Engineer: The target is a GIY-YIG nuclease family protein from Eggerthellaceae, and the binder is an antibody Fv.

Target sequence: MQTDRRKELRDAYKSRRPDMGVVELRCTATGQHFLGITRDAAKELNSLRAKLNGGGHPNRPLQQLWSEHGENGFDFHVADTLEYENPEDVSADDLQALRDLLLAEDPEACKIWK

Starting design: VH: QVQLVQSGAEVKKPGASVKVSCKAFGYTFTDYLIHWVRQAPGQGLEWVGWIYPLIGFTRYAQKFQGRVTMTRDTSISTAYMELSRLRSDDTAVYYCARSLGPGPYLGLDYWGQGTMVTVSS VL: DIQMTQSPSSVSASVGDRVTIACQASQSVLDRLNWYQQRPGKAPQLLIYKASSLASGVPSRFSGSGSGTDFTLTINSLQPEDFATYYCQQALDKRSTFGGGTKLEIK

This is the structural model for those sequences.
């Protein structure tokens, strides 16, 4: 019973297809927005929220905006994703290429991570 | 010596699909966006979308969302545009064109010869 | 989507004339505005990118100016080969758009 439930949870996690691509944080009050690559958008957004709430994010301008406006002062979302058959087929260079393309499209955007 | 060479003219019935190819020569195919632009007879230019061949990422004009698919095969330096559920007002010359540089905001410096797609009953 | 309005839709001019073609965006496109020339029966050719930068091989009689919403293509001392249709294109938005075109005819 409990062993079967643990296996079901592992199988569901292994079979999920996370969004790989670029996430965006946007301060709604100032319009400042920040882009970052990820292999798992849901995990990245949760991790960013936790780090920024803890005050430890190394991007000081972003951390200051977060501290000033709070979590509720930001929009969190997946900006764009790459389709894949196998997750291993998406390289870090591919994700950086997508982010750099989105940064080129939006001269007001900055990187989440330096 | 940059050149884009497109597949030949197509005649299709309404409801069908068409797939146009664009083979690139004389440059590193994956470094530059390929745009698709169409022109109905006697009409102006209409942007359809682009593909970034390095990563297969695409953007489409809202009008074509859900009907157009842009792909590429980097092993033969070829981009493709497929348009489905064809209508008579899809009759046009379809051009592929390369961006000047890797960003989407620079001009289209080299164009293919165009592919006439005619949709008639 | 950002709409691009060109004016005039056509213009008649003589060899040697100076011609100005306007392009207006429905919202600011910064300097991300390109100009193309299309001769009859041919694919378009890039003339100007980033509002004012001359593309490779384009004669210096062509120039572009403007930023934001209002842009101008100018042809000084018109030549016989300049009788063509001219298009502007905004490239700011995620989805690009072209103007309706300006046909330049011999008077």
């Amino acid at each position: 019973m409990q062993t079967d439930r643990r296996k079901e949870l592992r199988d569901a996690y292994k079979s999920r297809r996370p969004d790989m691509g670029v996430v965006e944080l946007r301060c709604t009050a100032t319009g400042q927005h920040f882009l970052g690559i990820t292999r798992d958008a849901a995990k990245e957004l949760n991790s960013l929220r936790a780090k920024l709430n803890g005050g430890g994010h190394p991007n000081r301008p972003l951390q200051q905006l977060w501290s000033e406006h709070g979590e509720n002062g930001f929009d969190f979302h997946v900006a764009d994703t790459l389709e894949y058959e196998n997750p291993e087929d998406v390289s870090a260079d591919d994700l950086q290429a997508l982010r750099d393309l989105l940064l080129a499209e939006d001269p007001e955007a900055c990187k989440i991570w330096k | 010596q940059v050149q884009l060479v497109q597949s030949g003219a197509e005649v299709k019935k309404p409801g069908a699909s068409v797939k146009v190819s664009c083979k690139a020569f004389g440059y590193t195919f994956t470094d530059y966006l390929i745009h698709w632009v169409r022109q109905a007879p006697g009409q102006g230019l209409e942007w359809v979308g682009w593909i970034y061949p390095l990563i297969g990422f695409t953007r489409y004009a809202q009008k074509f969302q859900g009907r157009v698919t842009m792909t590429r095969d980097t092993s033969i330096s070829t981009a493709y545009m497929e348009l489905s559920r064809l209508r008579s007002d899809d009759t046009a010359v379809y051009y592929c064109a390369r961006s000047l540089g890797p960003g989407p905001y620079l001009g289209l410096d080299y164009w293919g010869q165009g592919t006439m797609v005619t949709v008639s009953s | 989507d950002i709409q691009m309005t060109q004016s005039p839709s056509s213009v008649s001019a003589s060899v040697g004339d100076r011609v100005t073609i306007a392009c207006q965006a429905s919202q600011s496109v910064l300097d991300r505005l390109n100009w193309y020339q299309q001769r009859p029966g041919k694919a378009p050719q890039l003339l100007i990118y980033k509002a004012s930068s001359l593309a490779s091989g384009v004669p210096s009689r062509f120039s572009g100016s403007g930023s934001g919403t209002d842009f101008t293509l100018t042809i000084n001392s018109l030549q016989p080969e300049d009788f063509a249709t001219y298009y502007c294109q905004q490239a700011l938005d995620k989805r690009s758009t072209f103007g309706g075109g300006t046909k330049l005819e011999i008077k």

How does the antibody sit?

Analyst: It lies mainly against a helical surface. In CDR-H2, heavy W50, Y52, I55 and F57 cover a largely hydrophobic patch around target L82, A97, L98 and L101, while heavy R59 forms salt bridges with target D80 and E105. In CDR-H3, heavy P104 rests on target L101 and E105, and heavy Y105 on target A104. Light R32 hydrogen-bonds to the backbone of target A104 and E105. Numbering is sequential along each chain.

All structures and outcomes here are model predictions, untested by experiment.

Engineer: What does the first trial, heavy R59N in CDR-H2, do?

Analyst: Predicted affinity is about level, so the start remains the incumbent. The salt bridges give way to hydrogen bonds with target D80 and T81, including the T81 backbone. These may compensate, but the antibody also sits differently, which complicates the comparison.

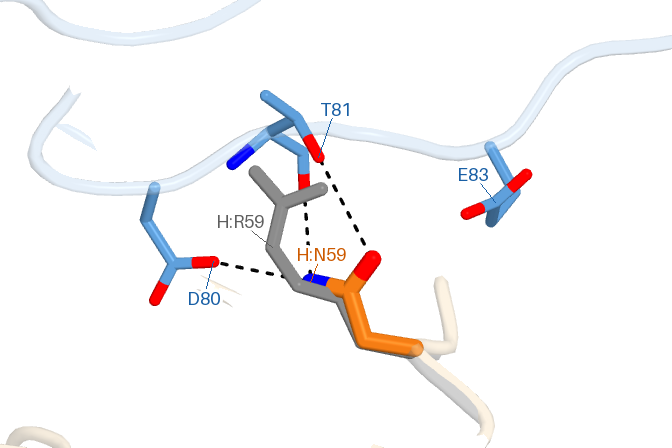
Heavy R59N near target D80, T81 and E83, with the old binder laid onto the new pose, the old side chain gray, the new one orange and target residues blue. These views use one predicted model apiece and draw its polar contacts as dashes; the text follows the consensus of the predictions, so the two can differ.

Engineer: And heavy S99L, in CDR-H3?

Analyst: A predicted loss. The serine has no consistent contact with the target, and the leucine variant cannot be placed reliably. Contacts don't explain this, though extra bulk might disturb the loop.

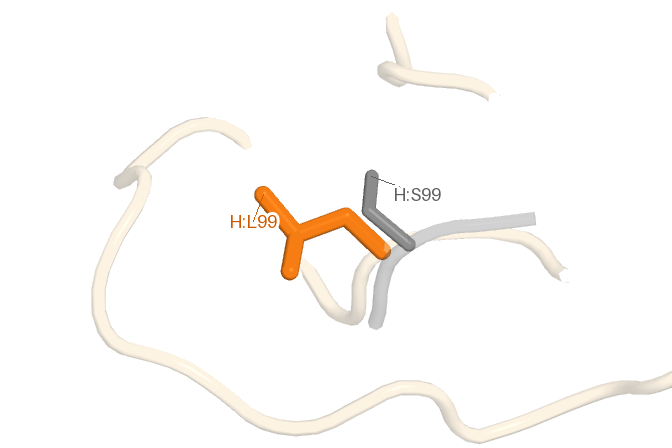
Heavy S99L, with no target residue near enough to be drawn.

Engineer: How does light L92F in CDR-L3 fare?

Analyst: It roughly ties by the score and isn't kept. Leucine only grazes target E105, whereas phenylalanine lies against target H77 in a different pose, with no evident advantage.

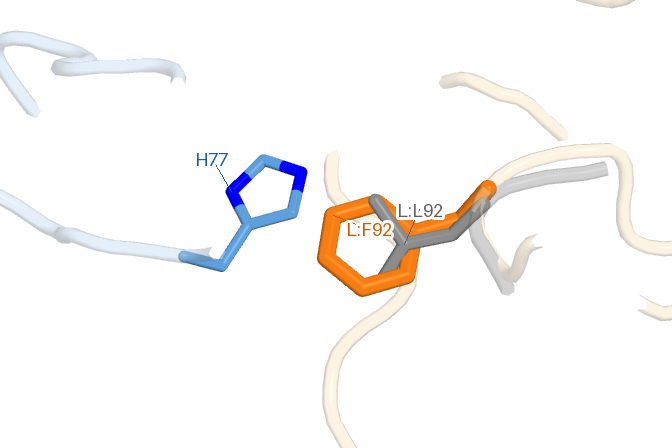
Light L92F and target H77, with the old binder laid onto the new pose.

Engineer: What about light R32L, in CDR-L1?

Analyst: Predicted affinity decreases, and the pose becomes uncertain. Arginine can donate hydrogen bonds to the backbone carbonyls of target A104 and E105. Leucine's side chain cannot, which is a plausible cause.

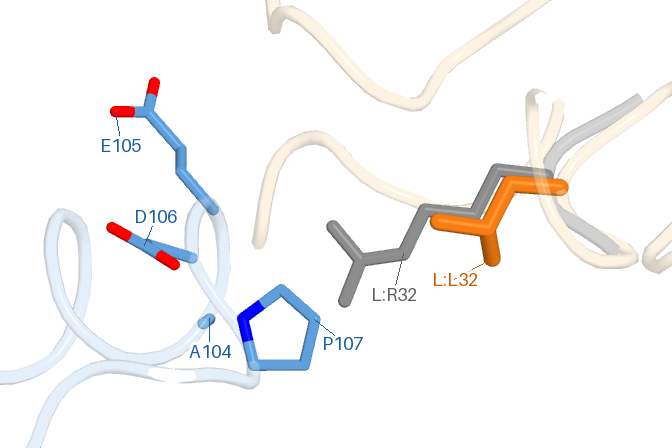
Light R32L laid onto the earlier pose, beside target A104, E105, D106 and P107.

Engineer: What happens with heavy I55H in CDR-H2?

Analyst: It is inferior by the score. Isoleucine nestles among target L82, D94, A97 and L98, while the histidine variant has no dependable pose. A polar ring probably suits this mostly nonpolar patch less well.

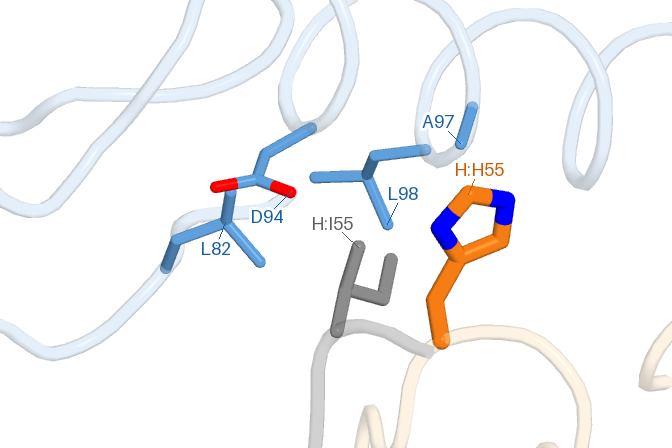
Heavy I55H among target L82, D94, A97 and L98.

Engineer: And heavy I55T?

Analyst: A large predicted loss, again without a reliable pose. Threonine branches like isoleucine but is shorter and carries a hydroxyl. Both replacements suggest that this spot needs a substantial hydrophobic side chain.

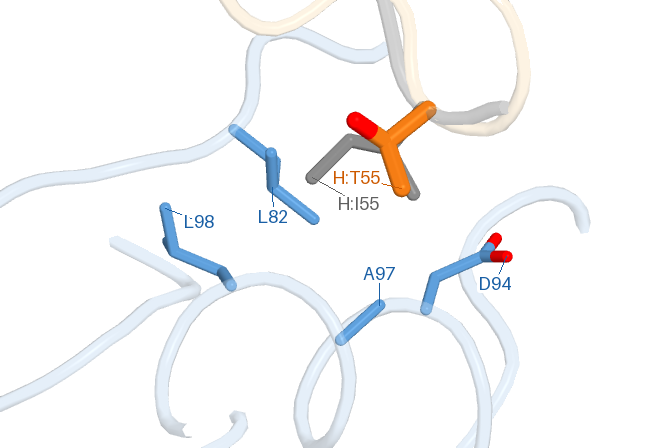
Heavy I55T laid onto the earlier pose, with target L82, D94, A97 and L98.

Engineer: What comes of heavy G103T, in CDR-H3?

Analyst: Predicted affinity increases, making this the incumbent. Glycine has no stable contact, and threonine just brushes target A104. So light a touch may not explain the result; threonine could also restrict a flexible loop.

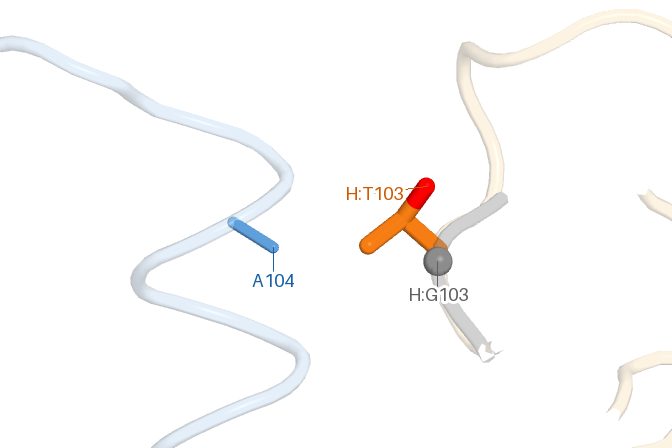
Heavy G103T beside target A104.

Engineer: On that background, what does heavy Y105E do in the same loop?

Analyst: It brings a predicted gain and is carried forward. Tyrosine rests against target A104, which the glutamate hardly reaches. Elsewhere, light L30 gains contact with target P107, while target E105 loses its packing with heavy P104 and its backbone hydrogen bond with light R32. Removing the ring may let the antibody settle toward target P107, since the new charge has no evident partner.

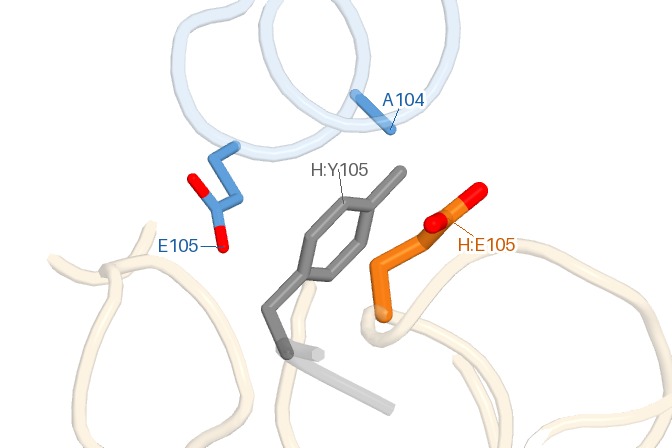
Heavy Y105E with target A104 and E105.

Engineer: How does light R32N compare with this incumbent?

Analyst: It is far inferior by the score. The arginine now hydrogen-bonds to the backbone of target A104 and lies against target P107. With asparagine, no trustworthy pose emerges. It can donate hydrogen bonds but is probably too short to do both jobs.

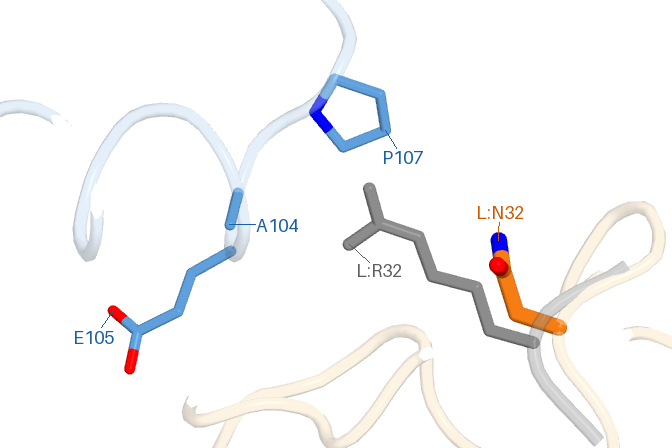
Light R32N laid onto the earlier pose, near target A104, E105 and P107.

Engineer: What about heavy Y52S, in CDR-H2?

Analyst: Predicted affinity decreases sharply. Tyrosine covers target A97 in the incumbent, and the serine variant's placement is uncertain. Such a small residue would likely leave that part of the helix uncovered.

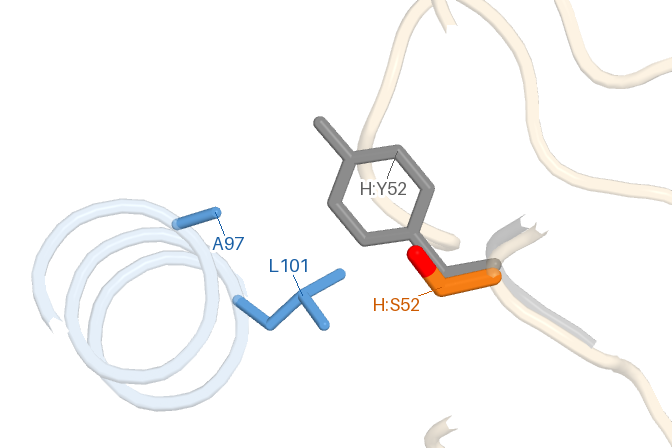
Heavy Y52S laid onto the earlier pose, with target A97 and L101.

Engineer: And light R32W?

Analyst: A predicted loss. Tryptophan presses against target E105 and P107, but the hydrogen bond to target A104 disappears, as does light L30's contact with target P107. Bulk apparently doesn't replace arginine's combination of reach and hydrogen bonding.

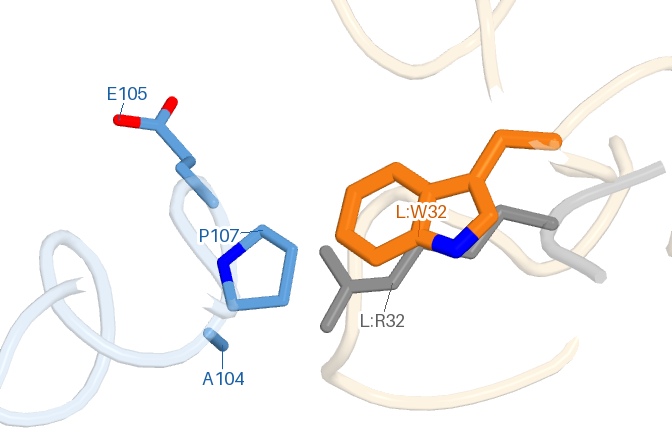
Light R32W beside target A104, E105 and P107.

Engineer: How does heavy Y52L do?

Analyst: It is far inferior by the score. The tyrosine ring over target A97 is gone, and no convincing pose remains. With both serine and leucine faring badly, I infer that the ring's size and shape matter, beyond simple hydrophobicity.

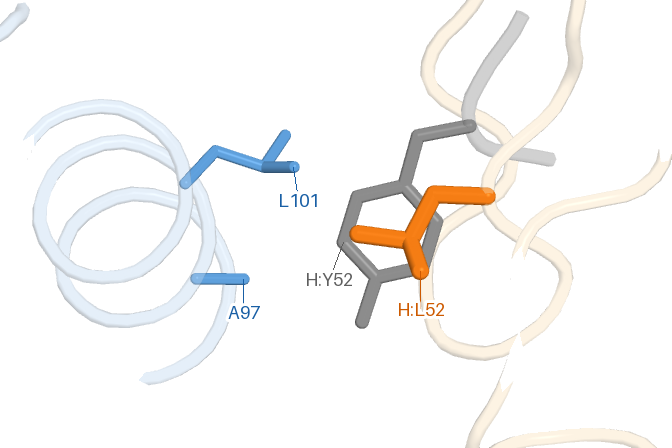
Heavy Y52L near target A97 and L101.

Engineer: What follows from light K94M, in CDR-L3?

Analyst: A large predicted loss. Lysine only skims target E105, whereas methionine contacts target L101, L102 and E105. Around it, target E105 trades its salt bridge with heavy R59 for one with light R32. It also gains a hydrogen bond to the backbone of light D93, but comes close to that residue's negative charge, and light L30 leaves target P107. The repulsion and lost contacts may outweigh the added packing.

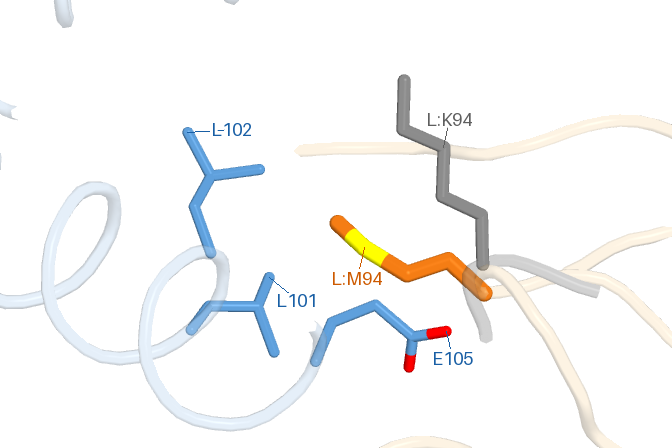
Light K94M with target L101, L102 and E105.

Engineer: And heavy R59H?

Analyst: Predicted affinity decreases steeply, and the pose is unresolved. Histidine is shorter and mostly neutral, so it is unlikely to reproduce arginine's bridges to target D80 and E105. Charge may not be the whole story, because asparagine holds level here, albeit in the starting design and another pose.

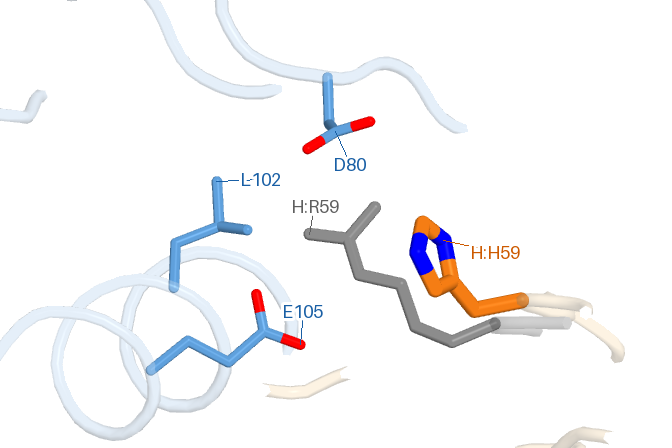
Heavy R59H laid onto the earlier pose, near target D80, L102 and E105.

Engineer: What does light D93G in CDR-L3 do?

Analyst: It is superior by the score and becomes the incumbent. Aspartate scarcely meets target E105, while glycine forms a backbone-to-backbone hydrogen bond with it. Shedding a negative charge and gaining flexibility probably let the loop approach this acidic residue.

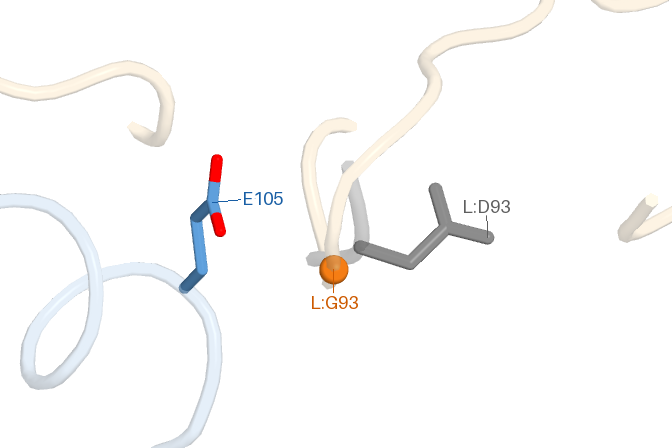
Light D93G beside target E105.

Engineer: Which design is best overall?

Analyst: The one carrying heavy G103T, heavy Y105E and light D93G. It is far superior to the start by the score, and its interface is modelled with confidence.

Final design: VH: QVQLVQSGAEVKKPGASVKVSCKAFGYTFTDYLIHWVRQAPGQGLEWVGWIYPLIGFTRYAQKFQGRVTMTRDTSISTAYMELSRLRSDDTAVYYCARSLGPTPELGLDYWGQGTMVTVSS VL: DIQMTQSPSSVSASVGDRVTIACQASQSVLDRLNWYQQRPGKAPQLLIYKASSLASGVPSRFSGSGSGTDFTLTINSLQPEDFATYYCQQALGKRSTFGGGTKLEIK

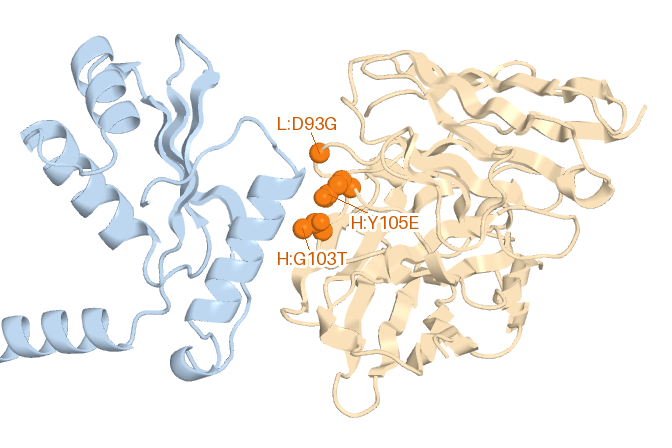
The whole final complex, with the target pale blue, the binder pale orange and the side chains that differ from the start as orange spheres.

Engineer: So what does this target want from a binder?

Analyst: The predictions favor hydrophobic cover over target L82, A97, L98 and L101, supplied by heavy W50, Y52, I55 and F57. The trials support an aromatic ring at heavy 52 and a sizeable nonpolar side chain at heavy 55. Alongside, arginine at heavy 59 pairs with target D80 and E105.

Near the helix end, they favor arginine at light 32, reaching the backbone of target A104 and joining light L30 and L92 around target P107. They also prefer threonine at heavy 103 against target A104, glutamate over tyrosine at heavy 105, and glycine at light 93 against the backbone of target E105.

They disfavor shrinking heavy Y52, making heavy I55 polar, replacing light R32, and placing histidine at heavy 59 or leucine at heavy 99. Extra packing that displaces existing polar contacts, as with light K94M, is also predicted to weaken binding.